How do you grip a helical surface where acidic side chains crowd together, with lysines and aromatic rings scattered among them? Each charged group that a binder covers gives up some of its water, and something has to repay that cost. This was the problem posed by our target, the lichenan-specific phosphotransferase enzyme IIA component from Bacillota.

The target sequence: MENAQPEKSQPDLEQIVFNLVLHGGNARAKAYEALDAAEAGDFTQAEKSLEEADEEFYEGHKYQNLLVQGQLEKDTTPSFLVIHAQDQLMTALAEKTLIKREISLYKRVHELEKKVR

The starting binder, an antibody Fv: VH: EVQLVESGGGLVQPGGSLRLSCAASGFDFSIRLMNWVRQAPGKGLEWVGEIKTKANGGTTHYAESVKGRFTISRDDSKNSLYLQMNSLKTEDTAVYYCARLFPKETEKEKRTGKNKPWGQGTTVTVSS VL: DIVMTQTPLSLSVTPGQPASISCKSSQSLLGFYGTNMLNWVLQKPGQSPQRLIYEATNRDSGVPDRFSGSGSGTDFTLKISRVEAEDVGVYYCMQNGFTITFGQGTKLEIK

The predicted pose of the binder on its target:
Amino acid sequence: MENAQPEKSQPDLEQIVFNLVLHGGNARAKAYEALDAAEAGDFTQAEKSLEEADEEFYEGHKYQNLLVQGQLEKDTTPSFLVIHAQDQLMTALAEKTLIKREISLYKRVHELEKKVR
Amino acid sequence: EVQLVESGGGLVQPGGSLRLSCAASGFDFSIRLMNWVRQAPGKGLEWVGEIKTKANGGTTHYAESVKGRFTISRDDSKNSLYLQMNSLKTEDTAVYYCARLFPKETEKEKRTGKNKPWGQGTTVTVSS
Amino acid sequence: DIVMTQTPLSLSVTPGQPASISCKSSQSLLGFYGTNMLNWVLQKPGQSPQRLIYEATNRDSGVPDRFSGSGSGTDFTLKISRVEAEDVGVYYCMQNGFTITFGQGTKLEIK
Repeated sequence: MENAQPEKSQPDLEQIVFNLVLHGGNARAKAYEALDAAEAGDFTQAEKSLEEADEEFYEGHKYQNLLVQGQLEKDTTPSFLVIHAQDQLMTALAEKTLIKREISLYKRVHELEKKVR
Repeated sequence: EVQLVESGGGLVQPGGSLRLSCAASGFDFSIRLMNWVRQAPGKGLEWVGEIKTKANGGTTHYAESVKGRFTISRDDSKNSLYLQMNSLKTEDTAVYYCARLFPKETEKEKRTGKNKPWGQGTTVTVSS
Repeated sequence: DIVMTQTPLSLSVTPGQPASISCKSSQSLLGFYGTNMLNWVLQKPGQSPQRLIYEATNRDSGVPDRFSGSGSGTDFTLKISRVEAEDVGVYYCMQNGFTITFGQGTKLEIK
């Protein structure tokens, strides 16, 4: 029978902050890659990059769920570092959502450009 | 169309080893977190573990019941997910599914109305 | 780990009648921006599982509108407004907040 060392079953606050910043930043980067691809007319790459952005966002969201699900019961005052980490993820959500709409706009623009010789 | 096809199941003695494979097609496997889920005969579903994308370090997480005995790996060049099972016990007897358990519907799934994030399963029997 | 508790574990329904399945989690599944990390999964006899509902209330494309999910935090409900023969199977709630855990399952049968 295998027994894992019982040091931690969940990430600590430092790991949560690190992962929020990492995945928030990655999600933002991938969303802007998708927008760049759409500007260039490569809508296959745009869709791929948006799916990568979604994957990164939801990975970061798992760590935010740990904060909500009771990691904050021990401390009523979040540090500036936690606030900054949270901002990275929420900014990623906002930008990703808007970029999806912008990509739809670029699809229409590229279709109209095909009609102009 | 999305397909996940498990293979490698069979009969094995307690203490033995077995390697399961999952072939993925119809979506970009390299950008997806992947899962193994199992179901013992007559029982409910039990999550076995996950593997992150290579971009996220290929990090794995496991259920306590299999930690230290099972290893999940992936080969993005072959669109394949693997489960290495060591030190098998009779309670590991189950149908094993690979699955894409992403929390939202993808754009492709919305367009097609087809959502097949689970394979058909492969049966592992651990018995003397 | 988050424990998911389903009630009832078995349900026998006359065709055309409604059905309701409860799922309770040991911890809140509500994320910071207002989404619940709760899914409903159906396993029809002899088939692989399939997702019906994600984020507690969103139906996957192709899922009939007689299926609806509701609830927030720790208490969730799946409702079937009019049960049909193809709805038989085992229904699982599944949380995917940080890890993944399933409820015990609710077997739906037609009487």

The effect of each edit was inferred from modelling, so structures and outcomes alike were computed, not measured. I'll call the binder's residues heavy or light, numbered sequentially along each chain rather than by an antibody scheme.

At the outset, the heavy chain lay mainly along the target helix running from Glu47 to Tyr63. The light chain overlapped that stretch and reached onward to target Gln69, Met90 and Leu93. Each variant was made from, and compared with, the best design up to that point, which I'll call the parent sequence.

## Variant 1

We begin in CDR-H1 with heavy R32Y + L33W, which scored far below the parent sequence. Heavy Arg32 had formed salt bridges with target Glu51 and Glu55, and heavy Leu33 a backbone hydrogen bond to the latter. With both aromatics present, the binder could not be placed reliably. Lost charge and added bulk were both plausible causes, but the pair of edits left them entangled.

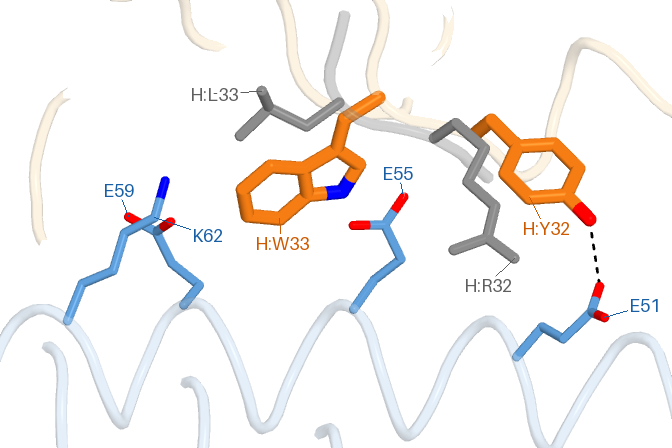
Heavy R32Y + L33W beside target Glu51, Glu55, Glu59 and Lys62, with old side chains in gray, new ones in orange and target residues in blue. Only one of the repeated predictions is pictured each time, with dashes for its possible hydrogen bonds; a bond that most other predictions lack is treated as absent in the text.

## Variant 2

Heavy R32S + light L29Q was predicted to weaken binding. The short heavy Ser32 only grazed target Glu55, leaving the arginine's salt bridges unreplaced. In CDR-L1, light Leu29 had brushed target Gln69, and the glutamine found no lasting partner. The missing bridges seemed the likelier cause, although neither edit was tested alone.

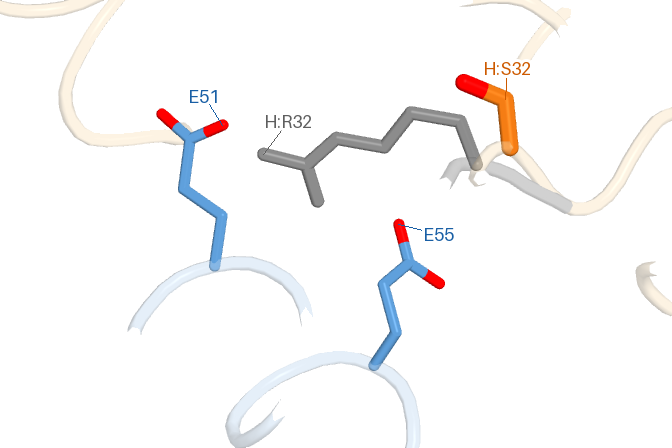
Heavy R32S with target Glu51 and Glu55.

## Variant 3

What about another arginine in CDR-H1? Heavy L33R underperformed the parent sequence in silico. It kept the backbone hydrogen bond to target Glu55, lay against target Glu55 and Tyr58, and added salt bridges to target Glu55 and Glu59. But it also brought positive charge close to target Lys62. That repulsion, or the cost of burying a charge, may have outweighed the new contacts.

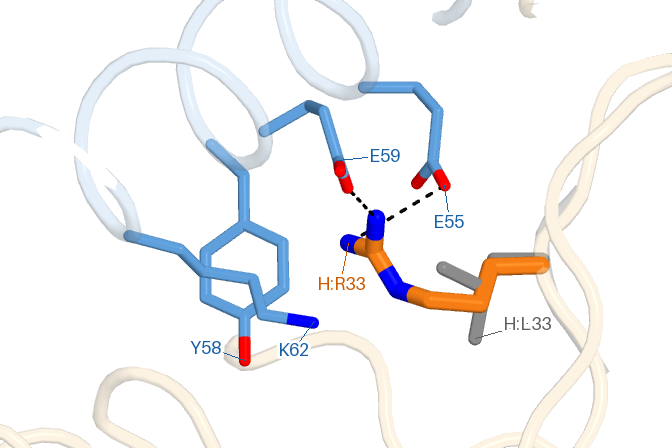
Heavy L33R among target Glu55, Tyr58, Glu59 and Lys62.

## Variant 4

Light M37I, in CDR-L1, was predicted to strengthen binding and was carried forward. The methionine had rested against target His61, while the isoleucine met both that ring and target Tyr58. A branched, less flexible side chain may have fitted there at a lower cost in lost motion. Elsewhere, heavy Lys108 gained a backbone hydrogen bond to target Glu51, though some like charges also drew closer.

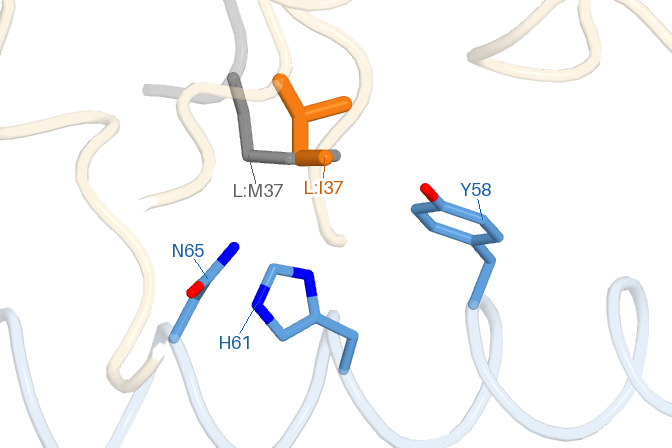
Light M37I with target Tyr58, His61 and Asn65.

## Variant 5

In CDR-L3, light N96P was computed to be unfavorable. Asparagine and proline each made only glancing contact with target Lys62, so the local contacts did not explain the result. Proline restricts the backbone and removes an amide hydrogen, which could have altered the loop. More distant contacts shifted too, and heavy Glu107 lost a salt bridge to target Lys100.

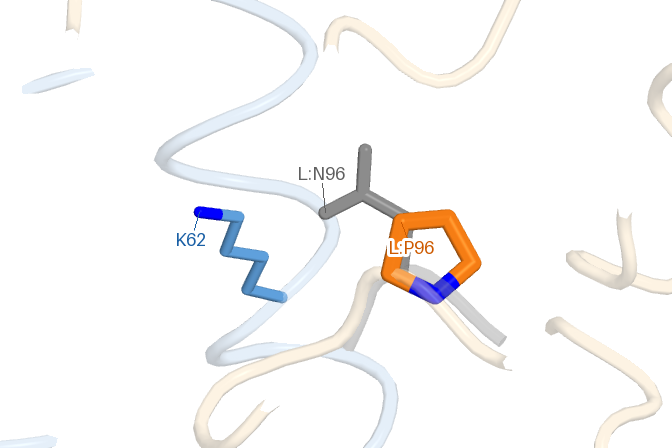
Light N96P beside target Lys62.

## Variant 6

Heavy F102D, in CDR-H3, was predicted to impair binding severely. The phenylalanine had lain across target Asp54, Glu55 and Tyr58. Aspartate gave up that packing and set a negative charge beside target Glu55, which also lost its salbridge partner, heavy Arg32. The edit probably paid twice, in lost surface and in repulsion.

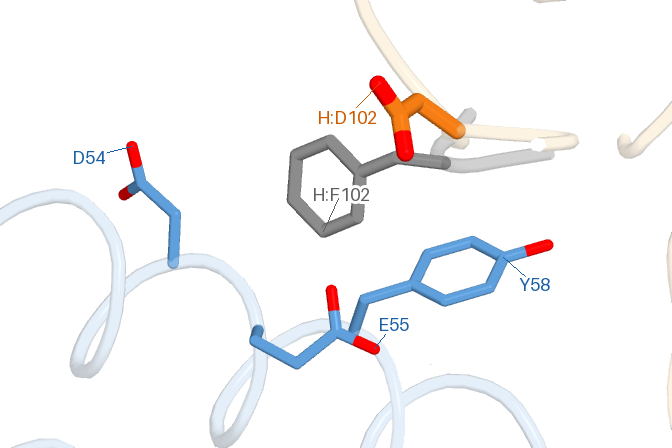
Heavy F102D with target Asp54, Glu55 and Tyr58.

## Variant 7

Light Q27K, in CDR-L1, outperformed the parent sequence in silico. The glutamine had only skimmed target Gln69, whereas the lysine settled against it and formed a salt bridge with target Glu73. A long, positive side chain apparently suited this edge of the site, where a carboxylate lay within reach. The edit joined light M37I in the parent sequence.

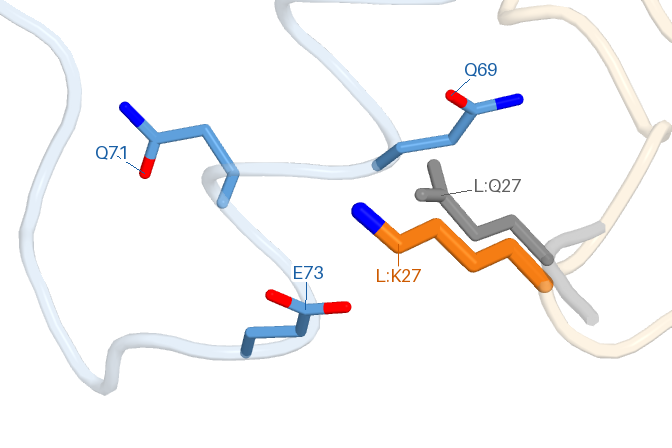
Light Q27K near target Gln69, Gln71 and Glu73.

## Variant 8

Back in CDR-H3, heavy E107W was computed to be strongly unfavorable. Tryptophan preserved the glutamate's contact with target Glu47 but could not replace its salt bridge to target Lys100. The bridge between heavy Lys104 and target Asp54 disappeared as well, suggesting that the bulky, neutral ring had disturbed a connected set of charge pairs.

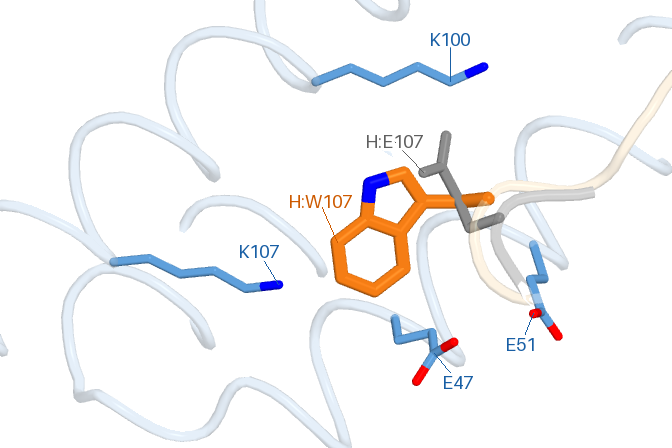
Heavy E107W with target Glu47, Glu51, Lys100 and Lys107.

## Variant 9

Heavy N56F, in CDR-H2, scored below the parent sequence. The asparagine had made faint contact with target His23, Glu56 and Glu59, and the ring pressed more closely against target His23 and Glu56. Meanwhile, light Lys27 lost its packing against target Gln69. Covering polar groups without offering them hydrogen bonds may have cost more than it returned.

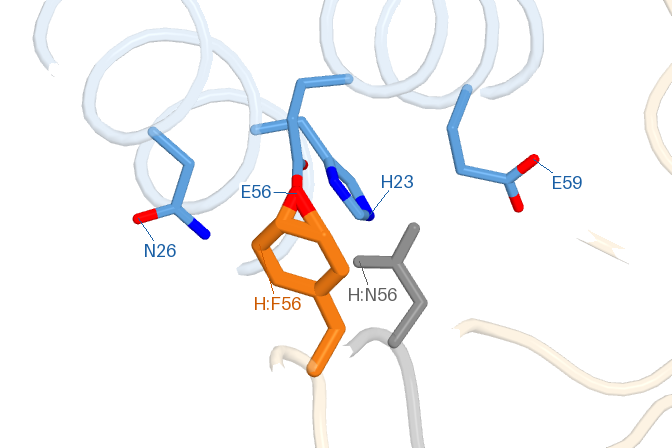
Heavy N56F among target His23, Asn26, Glu56 and Glu59.

## Variant 10

Heavy E50I + light I37Y was predicted to weaken binding greatly. In the parent sequence, heavy Glu50 of CDR-H2 had paired with target Lys62, and light Ile37 had nestled against target Tyr58 and His61. The variant gave no trustworthy binding geometry. Breaking the salt bridge, crowding those rings, or both could have been responsible.

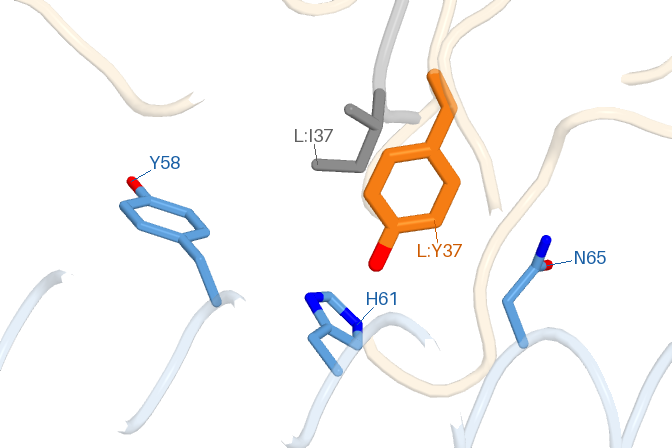
Light I37Y with target Tyr58, His61 and Asn65.

## Variant 11

Heavy N56Y underperformed the parent sequence in silico. Unlike the loosely engaged asparagine, tyrosine leaned on target Leu22, His23 and Glu56 and hydrogen-bonded to target His23, Asn26 and Glu56. Yet heavy Asp28 and Ile31 both lost their hold on target Lys48. Missing hydrogen bonds therefore could not explain both aromatic results here. More likely, a large ring gained local contact at the expense of the fit elsewhere.

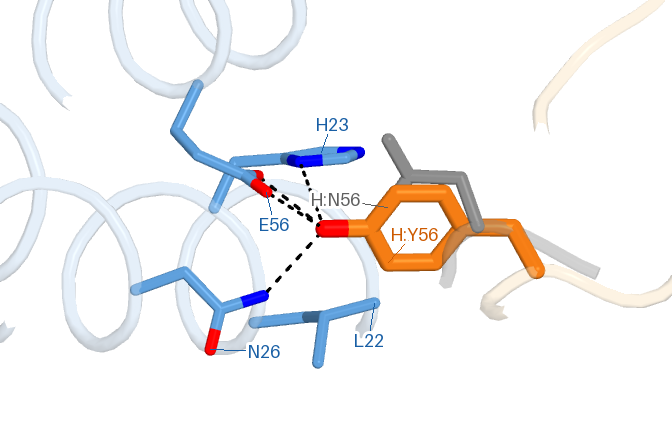
Heavy N56Y with target Leu22, His23, Asn26 and Glu56, the old binder superimposed on the new pose.

## Variant 12

A charge reversal in CDR-H1, heavy R32E, scored far below the parent sequence. Where arginine had lain against target Glu51 and Glu55 and bridged to both, glutamate confronted them with their own charge. This edit came alone, so it isolated the position and supported the inference that this acidic pair favored a positive partner.

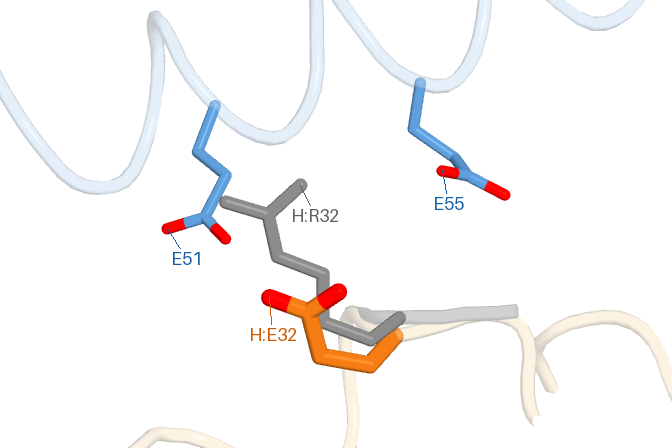
Heavy R32E beside target Glu51 and Glu55.

## Variant 13

Heavy F102Y, the addition of a single hydroxyl, was computed to be unfavorable. The ring still covered target Asp54, Glu55 and Tyr58, and it gained a hydrogen bond to the backbone of target Asp54. However, heavy Lys104 lost its salt bridge to that aspartate, amid other shifts. Taken with the larger penalty for heavy F102D, this suggested a preference for a wholly nonpolar ring.

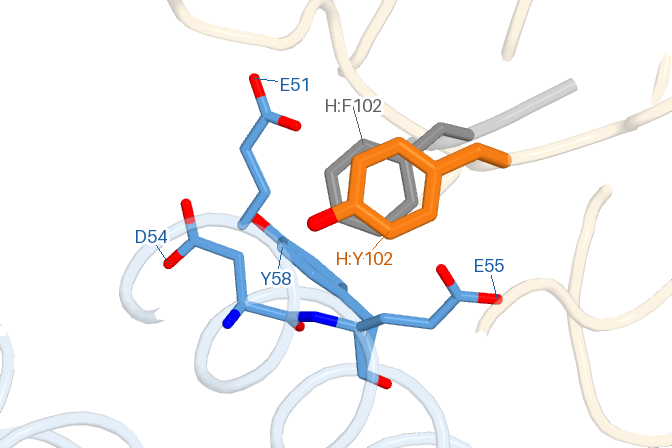
Heavy F102Y with target Glu51, Asp54, Glu55 and Tyr58.

## Variant 14

Heavy I31T + K104L, spanning CDR-H1 and CDR-H3, was predicted to impair binding sharply. Heavy Ile31 had sat against target Lys48 and Glu52. Heavy Lys104 had bridged to target Asp54 and contacted target Tyr58, despite lying near target Lys96 and Lys100. The new complex was too uncertain to interpret, and neither edit could be singled out.

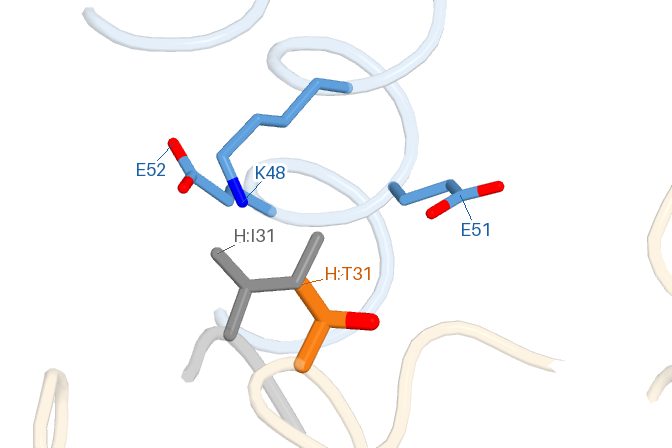
Heavy I31T near target Lys48, Glu51 and Glu52.

## Variant 15

In CDR-H2, heavy K52M was predicted to weaken binding. Methionine stayed against target Glu59, as lysine had, but lost the salt bridge to it and the hydrogen bond to target Tyr63. Heavy Lys104 also let go of target Asp54 and Tyr58. Since the two side chains have similar shapes, the lysine's charged tip was probably what mattered.

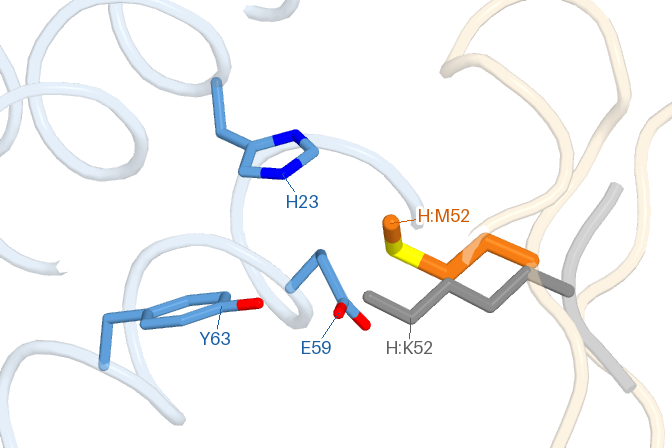
Heavy K52M with target His23, Glu59 and Tyr63.

## Variant 16

Heavy P103K, in CDR-H3, underperformed in silico by a wide margin. Proline had rested on target Tyr58, and with lysine there was no dependable pose to inspect. The proline may have held the loop in a shape that presented its neighbours to the helix, a job that extra positive charge could not do.

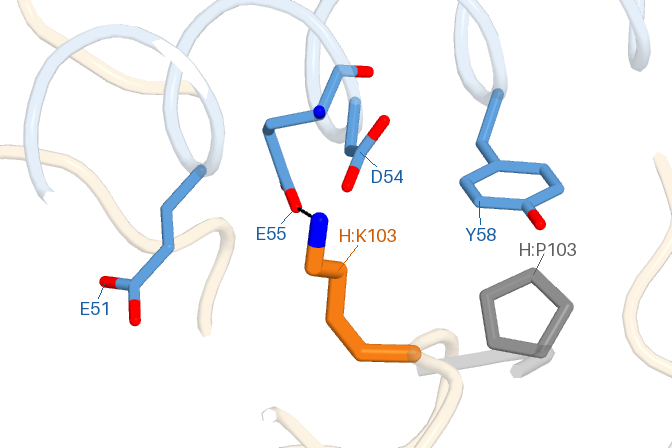
Heavy P103K among target Glu51, Asp54, Glu55 and Tyr58.

## Variant 17

Light G31A + F98Y was predicted to improve binding, and both edits were kept. In CDR-L1, alanine, like glycine, only brushed target His61, Gln64 and Asn65. In CDR-L3, tyrosine lay against target Pro11, Tyr63 and Leu66, just as phenylalanine had. These contacts left the gain unexplained. A stiffer loop or a better-solvated ring might have helped, but the credit belonged to the pair.

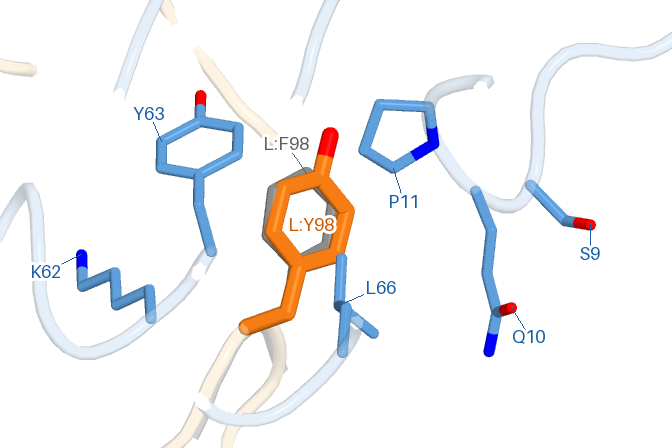
Light F98Y with target Ser9, Gln10, Pro11, Lys62, Tyr63 and Leu66.

## What the target asked of a binder

The best design carried light Q27K + G31A + M37I + F98Y, with the heavy chain unchanged. It scored far above the starting design, and its interface was predicted with confidence.

Its sequence: VH: EVQLVESGGGLVQPGGSLRLSCAASGFDFSIRLMNWVRQAPGKGLEWVGEIKTKANGGTTHYAESVKGRFTISRDDSKNSLYLQMNSLKTEDTAVYYCARLFPKETEKEKRTGKNKPWGQGTTVTVSS VL: DIVMTQTPLSLSVTPGQPASISCKSSKSLLAFYGTNILNWVLQKPGQSPQRLIYEATNRDSGVPDRFSGSGSGTDFTLKISRVEAEDVGVYYCMQNGYTITFGQGTKLEIK

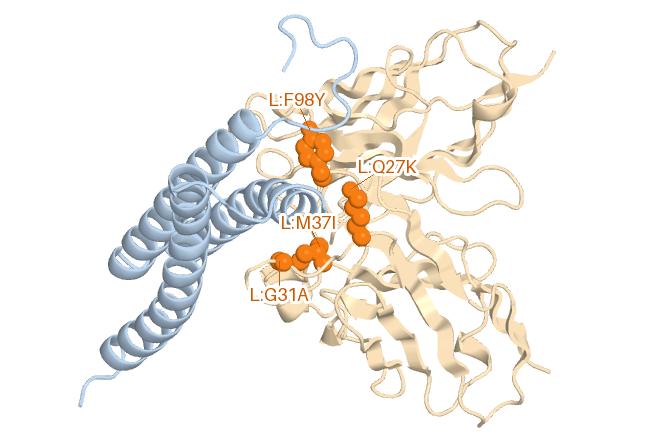
The whole final complex, with the target in pale blue, the binder in pale orange and side chains that differ from the start as orange spheres.

So what should you take away? Along the charged helix, the predictions favored matching charges one by one. That meant positive side chains at heavy Arg32, facing target Glu51 and Glu55, and at heavy Lys52, facing target Glu59, with a negative one at heavy Glu107 for target Lys100. Heavy Glu50 and Lys104 paired with target Lys62 and Asp54 respectively, though neither was edited alone. Around target Tyr58 and His61, the preference was for nonpolar shapes: heavy Phe102, heavy Pro103 and light Ile37.

Farther along, the predictions favored light Lys27 reaching target Glu73, and light Ala31 together with light Tyr98. Light Phe32 and Tyr33 covered a patch that included target Phe57, Val68, Met90 and Leu93, while heavy Asp28 and Arg111 bridged to target Lys48 and Glu47, but these positions went untested.

The predictions argued against acids at heavy positions 32 and 102, large rings at heavy positions 56 and 107, proline at light position 96, and added positive charge at heavy positions 33 and 103. Extra contacts alone did not ensure better predicted binding. What the predictions favored was keeping the heavy chain's charge pairs and nonpolar centre intact while making modest refinements in the light chain.